Mutating a nanobody against a DUF7352 domain-containing protein

Our target was a DUF7352 domain-containing protein, or possibly one domain of it: MARILKHKIPAASEFTLPLHEGSKLLKLDVVNEKAYIWALEDESKPQRGVKFRMVMTGEEINLEPYMMYIGTFILFNGSFVGHLFVDTSVPMPIYEGI

The starting nanobody, numbered sequentially along its chain, was: QVQLVESGGGSAQPGGSLRLSCAVSGSTLPIIYGGWFRQAPGKQRELVARIFGIGGSTNYADSVKGRFTISRDNGWNTVYLQSNSLKPEDSAVYYCNVLEGDFDSGIGYDYWGQGTQVTVSS

The predicted pose of the binder on its target:
Amino acid sequence: MARILKHKIPAASEFTLPLHEGSKLLKLDVVNEKAYIWALEDESKPQRGVKFRMVMTGEEINLEPYMMYIGTFILFNGSFVGHLFVDTSVPMPIYEGI
Amino acid sequence: QVQLVESGGGSAQPGGSLRLSCAVSGSTLPIIYGGWFRQAPGKQRELVARIFGIGGSTNYADSVKGRFTISRDNGWNTVYLQSNSLKPEDSAVYYCNVLEGDFDSGIGYDYWGQGTQVTVSS
């Protein structure tokens, strides 16, 4: 049985979220000045570490074909503009106990 | 409230170096990014360099790439700009800029220093 789960986004240029296998990223949005990703997840599947990259406007980035753009979010009245990408290139190891 | 104090400005010869420092005090929230802007007479203020987040990703203006390096200490008490191979075109007032904020609470504030003059003789 699948559910839509909400995940906070940290202030980091690279980070990993534990998502269940086969999850689908649905939306990046800001609610009450906090940034989230929603994902459709089957909680019966094991979790995997899914890697993300965040860049601010104007940063140079080497965009490999495996870096999929998720979205852009704005915080702090425009002082922070983050562009979020997910790494789809490599099967992640099964994320047990982390 | 956050206070920013720039230092390390002054005069240099072409090809010389200066190290700018921005002392950050009074922060009650995490620092999200720190950076340096500059403004020469008759020109608009432009981004020189910014360092973002715990991973320390950086952004540089094309005119300073390979010559300038932004850094900070682990506690964000100081943001540095190491300015090498200086050119007369680098002459400007340099301003420190810091975003204090917390992604978890959504509270944050943008701060600017008063500026420090850099003059590179021709």

All structures and binding outcomes here are computer predictions, not measurements.

The first variant made two mutations in the binder's CDR3, G101→D and F103→V. G101 had only brushed target F76, while F103 lay against target P10, A11, F73, L75, F76 and F80. With both in place, predicted binding was far worse than for the starting design, our incumbent. No reliable pose emerged. Shrinking a ring in that hydrophobic patch is a plausible cause, though the new charge may also have mattered.

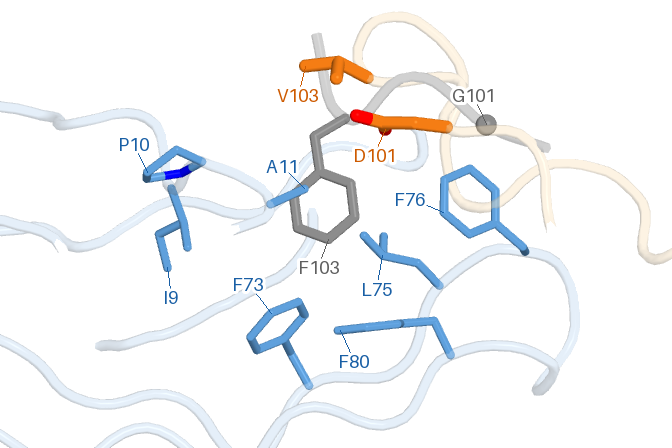
Binder G101→D and F103→V on the earlier pose near target P10, F76 and F80, with old side chains gray, new ones orange and target residues blue. In every panel, a dashed line is a polar contact in that particular model; the text goes by what most predictions agree on, which may be fewer bonds.

Next came L99→D, at a CDR3 leucine resting on target F76, S79 and F80. This binder was predicted to grip far more weakly, and it could not be placed with confidence. A carboxylate probably pays too much to shed its water beside two phenylalanines.

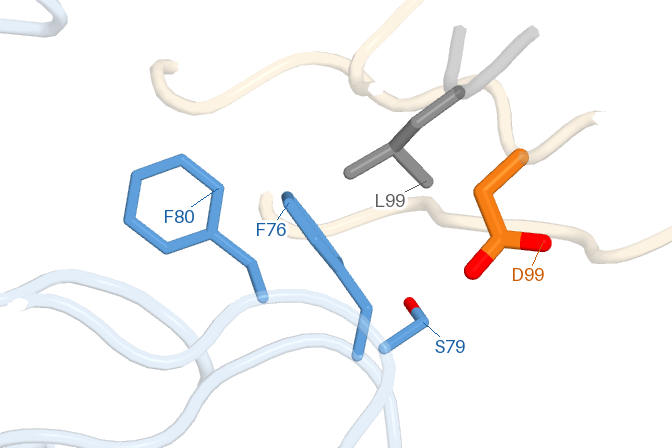
Binder L99→D with target F76, S79 and F80.

F103→L changed only the ring in the patch around target P10 and F76. Against the incumbent, the prediction came out worse. Leucine kept target A11, F76 and F80 but lost P10, F73 and L75, suggesting that this site needs size as well as hydrophobicity.

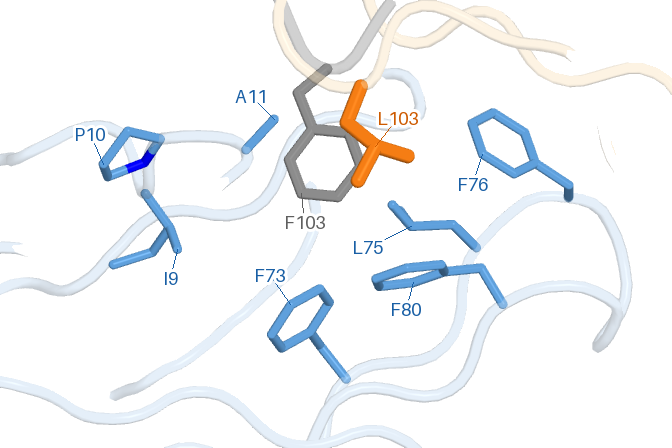
Binder F103→L with target P10, A11, F73, L75, F76 and F80.

In CDR1, I32→F came with Y33→F. I32 had touched target F76 and F80, while Y33 touched target M56 and F80 and hydrogen-bonded to the S79 backbone. With these in place, modelled binding weakened. F32 added target A11, but F33 kept only M56. The missing hydroxyl may explain the loss, although neither mutation was tested alone.

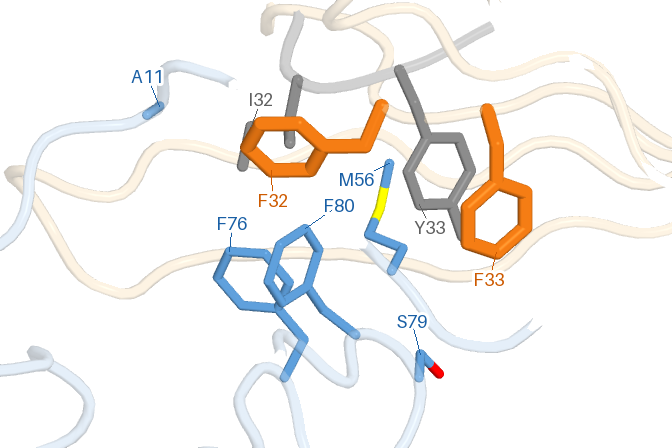
Binder I32→F and Y33→F with target A11, M56, F76, S79 and F80.

Then F52→L was paired with F103→I. F52, in CDR2, had covered target A11, A12, S13, M54, M56 and F80, and F103 occupied its hydrophobic patch. The expected grip was far poorer. There was no trustworthy pose to inspect, but the earlier leucine result cast suspicion on losing the ring at 103.

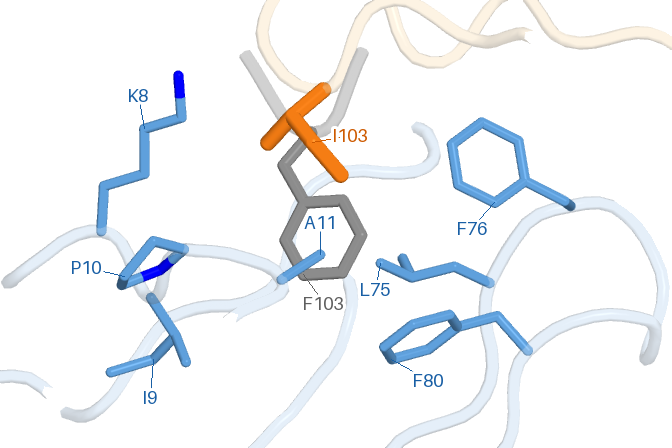
Binder F103→I with target P10, A11, L75, F76 and F80.

D102→L replaced a CDR3 aspartate that scarcely reached target F76. The prediction fell far below the incumbent, with no dependable pose. So faint a contact does not explain this; perhaps the aspartate helps shape the loop.

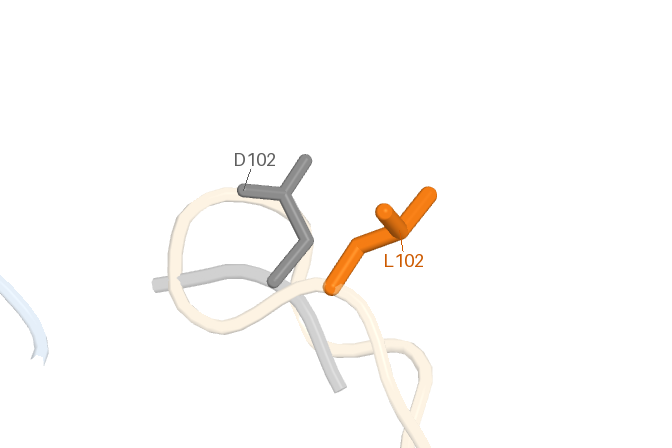
Binder D102→L, with no target residue near enough to draw.

Also in CDR3, D104→E came with G108→I. D104 had grazed target K8 and K34, and G108 had grazed target F76. With this pair, the binder was predicted to bind far worse, and its placement was uncertain. The loop may need glycine's backbone freedom, though the longer acid could share the blame.

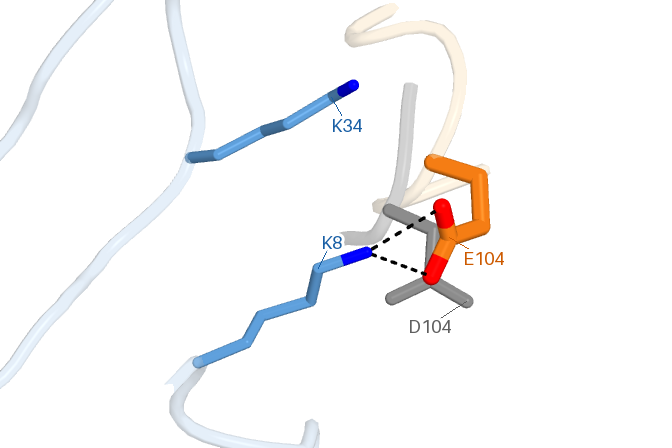
Binder D104→E with target K8 and K34.

F52→L then appeared alone, removing the ring that spanned target A11 to S13, M54, M56 and F80. The predicted grip improved, and this became the incumbent. L52 kept only target M56, but binder S57 now leaned on target E59, N59 bonded to the target's G58 backbone, and F103 reached target M54. A smaller residue may have let its neighbors settle. The result also pointed to F103→I as the likely problem in the earlier pair.

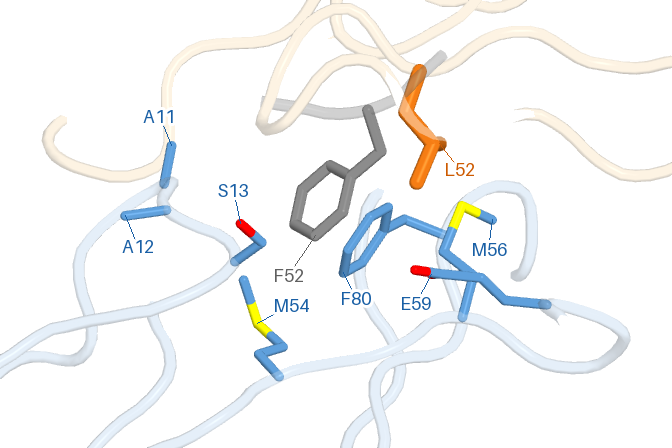
Binder F52→L with target A11, A12, S13, M54, M56 and F80.

On that background came G55→D and F103→W. G55, in CDR2, had hardly touched target S13, while F103 sat in the hydrophobic patch. Compared with the incumbent, computed binding was better, and both were carried forward. D55 met target A12 and hydrogen-bonded to the side chain and backbone of S13. W103 kept most of the ring contacts and bonded to the target's I9 backbone, while L52 moved from target M56 to A12 and S13. Either mutation's hydrogen bonds could account for the gain.

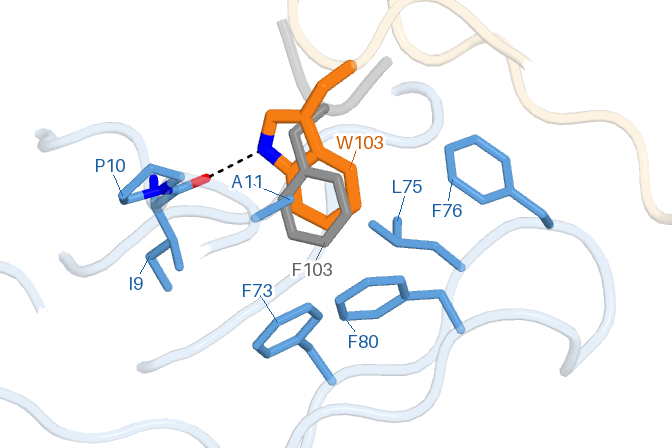
Binder F103→W with target I9, P10, A11, F73, L75, F76 and F80.

W103→V and D110→Y replaced that tryptophan and a CDR3 aspartate lying against target S79. With both in place, predicted binding was far weaker. The pose shifted: Y110 still met target S79, but V103 merely skimmed target E33 and F76, and Y33 lost its backbone bond to target S79. Valine was probably too small to anchor the loop.

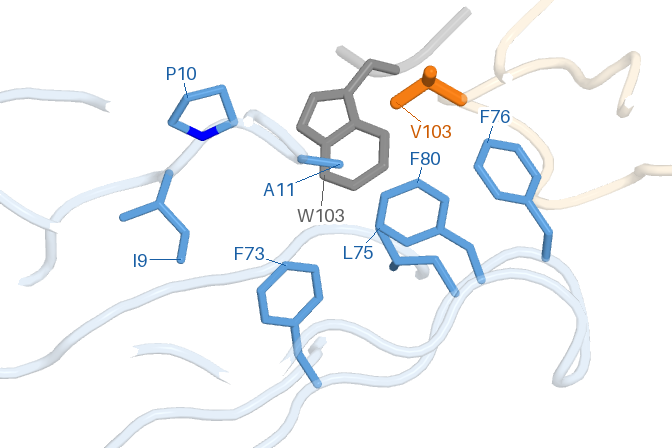
Binder W103→V with target I9, P10, F73, L75, F76 and F80.

Back in CDR2, L52→I and D55→Y changed two residues contacting target A12 and S13. This binder was expected to hold less firmly. I52 turned to target M56 and E59, while Y55 stayed against A12 and S13 but exchanged the S13 hydrogen bonds for one to target E59. Branching or bulk may have displaced the loop, as binder L47 also lost target G58 and E59.

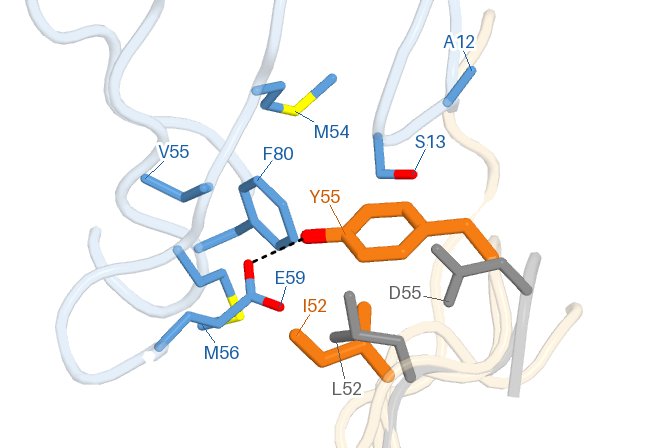
Binder L52→I and D55→Y near target A12, S13, M56 and E59, with the old binder laid onto the new pose.

The same two residues beside target A12 and S13 then underwent L52→E and D55→N. Relative to the incumbent, the prediction was far worse. E52 lay on target M56, N55 bonded to target E59 instead of S13, and binder R50 lost a salt bridge to that glutamate. An acid at 52 plausibly suits neither the methionine nor the nearby negative charge, though its effect was not isolated.

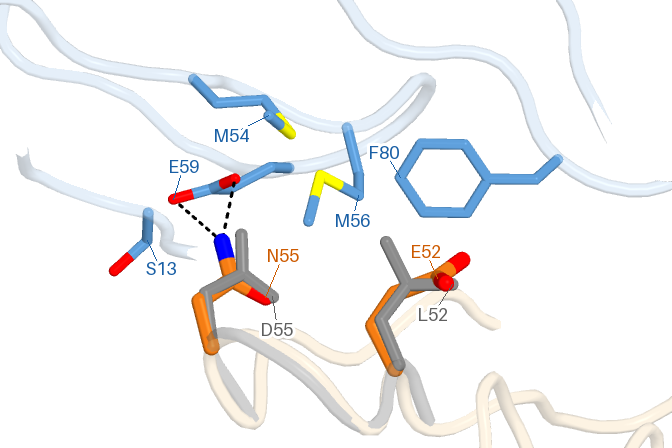
Binder L52→E and D55→N near target S13, M56 and E59, with the old binder laid onto the new pose.

I54→A trimmed a CDR2 side chain resting on target A11 and A12. With it in place, modelled binding was about the same, and the incumbent stayed. Alanine only just reached target A11, so the isoleucine's packing apparently contributed little overall.

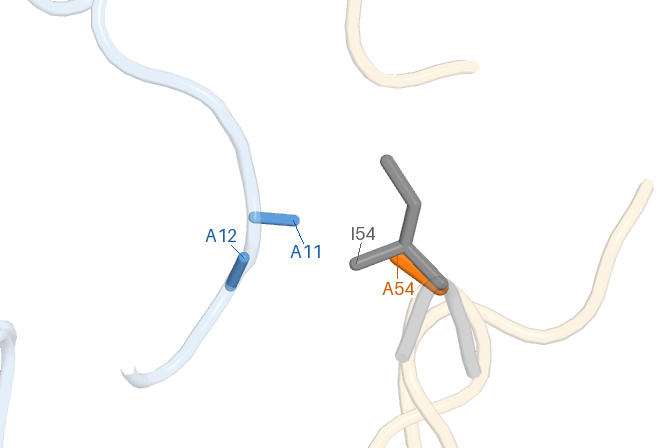
Binder I54→A with target A11 and A12.

G106→N was combined with D110→Y in CDR3. G106 had lightly touched target N32, E33, K34 and F76, and D110 lay against target S79. The computed grip loosened. Yet N106 gained hydrogen bonds to target E33 and the F76 backbone, and Y110 kept S79. Binder N59 lost its bond to target E59, but the contacts offer no clear explanation.

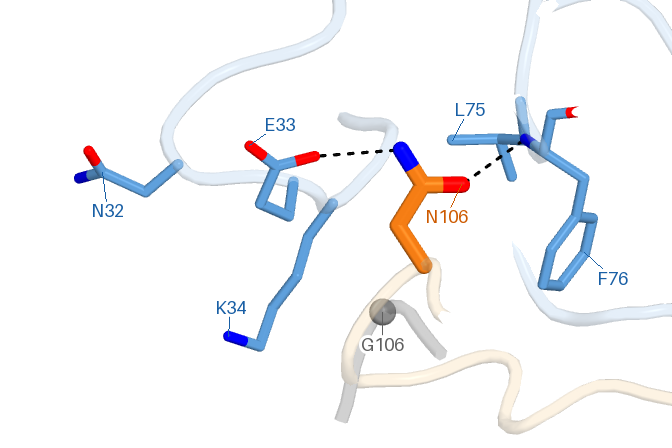
Binder G106→N with target N32, E33, K34, L75 and F76.

I54→A returned alongside S105→A. I54 had rested on target A11 and A12, and S105, in CDR3, had grazed target K34. Against the incumbent, predicted binding was better, and both were kept. Neither alanine made much contact, but D104 gained a salt bridge to target K8 and Y60 a backbone bond to target E60, while D55 lost its bond to the target's S13 side chain. Since I54→A alone was neutral, S105→A or the combination probably helped, perhaps by adjusting the loops.

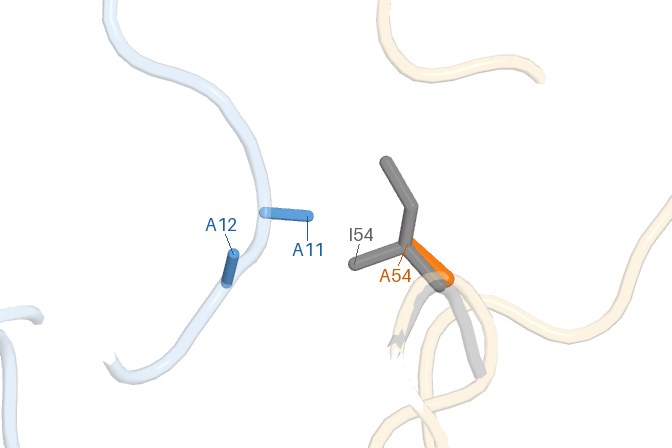
Binder I54→A beside target A11 and A12.

N59→S came with G108→L. N59, in CDR2, had touched and hydrogen-bonded to target E59, while G108 brushed target F76. With these in place, expected binding was far worse, and no convincing pose was found. The shorter serine may have mattered, but this was also the second steep loss involving a bulky residue at 108.

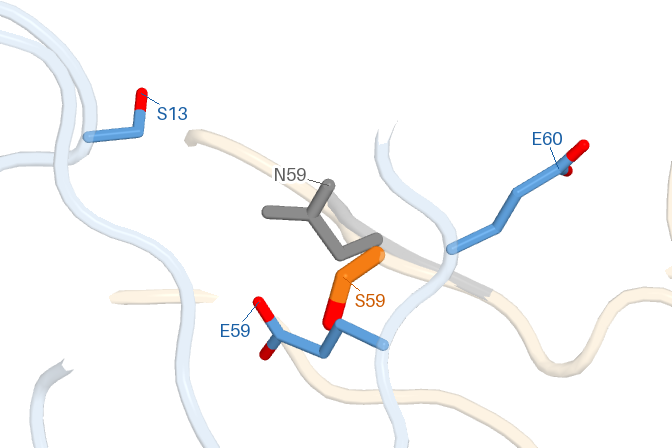
Binder N59→S on the earlier pose, with target S13, E59 and E60.

G34→A was paired with W103→F. G34, in CDR1, had no consistent target contact, while W103 filled the hydrophobic patch and bonded to target I9. The predicted grip was about the same, so the incumbent remained. F103 kept most of the patch without the I9 bond; D55 regained its bond to the target's S13 side chain, and D104 lost its salt bridge. Either ring seems to serve, hinting that G55→D mattered in the earlier gain, although G34→A clouds the comparison.

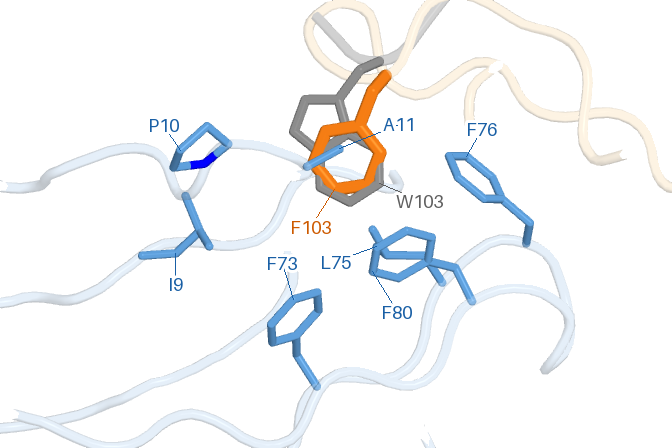
Binder W103→F with target I9, P10, A11, F73, L75, F76 and F80.

The best design overall carried F52→L, I54→A, G55→D, F103→W and S105→A, and was predicted to bind far better than the start, with a confidently modelled interface. Its sequence was: QVQLVESGGGSAQPGGSLRLSCAVSGSTLPIIYGGWFRQAPGKQRELVARILGADGSTNYADSVKGRFTISRDNGWNTVYLQSNSLKPEDSAVYYCNVLEGDWDAGIGYDYWGQGTQVTVSS

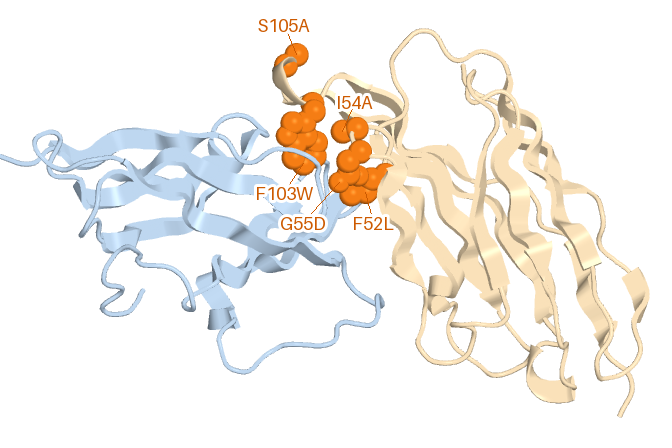
The final complex, with the target pale blue, the binder pale orange and the mutated side chains as orange spheres.

So what does this target want? The predictions favor tryptophan or phenylalanine at binder position 103, against target P10, A11, L75, F76 and F80. They favor hydrophobic L99 and I32 on the same two phenylalanines, with Y33 bonding to the target's S79 backbone. In CDR2, they favor leucine at 52 and probably aspartate at 55 beside target A12 and S13, while alanine suffices at 54 and, in CDR3, at 105. Polar partners complete the modelled interface: binder R50 and N59 for target E59, K65 for target E60, and D104 for target K8.

The predictions argue against aliphatic residues at binder position 103, an acid at 99 and leucine in place of D102. Less certainly, because these mutations came in pairs, they also disfavor an acid at 52, bulk at 108 and tyrosine at 110. Even CDR3 residues that hardly touch the target deserve care, since they may hold the aromatic anchor in place.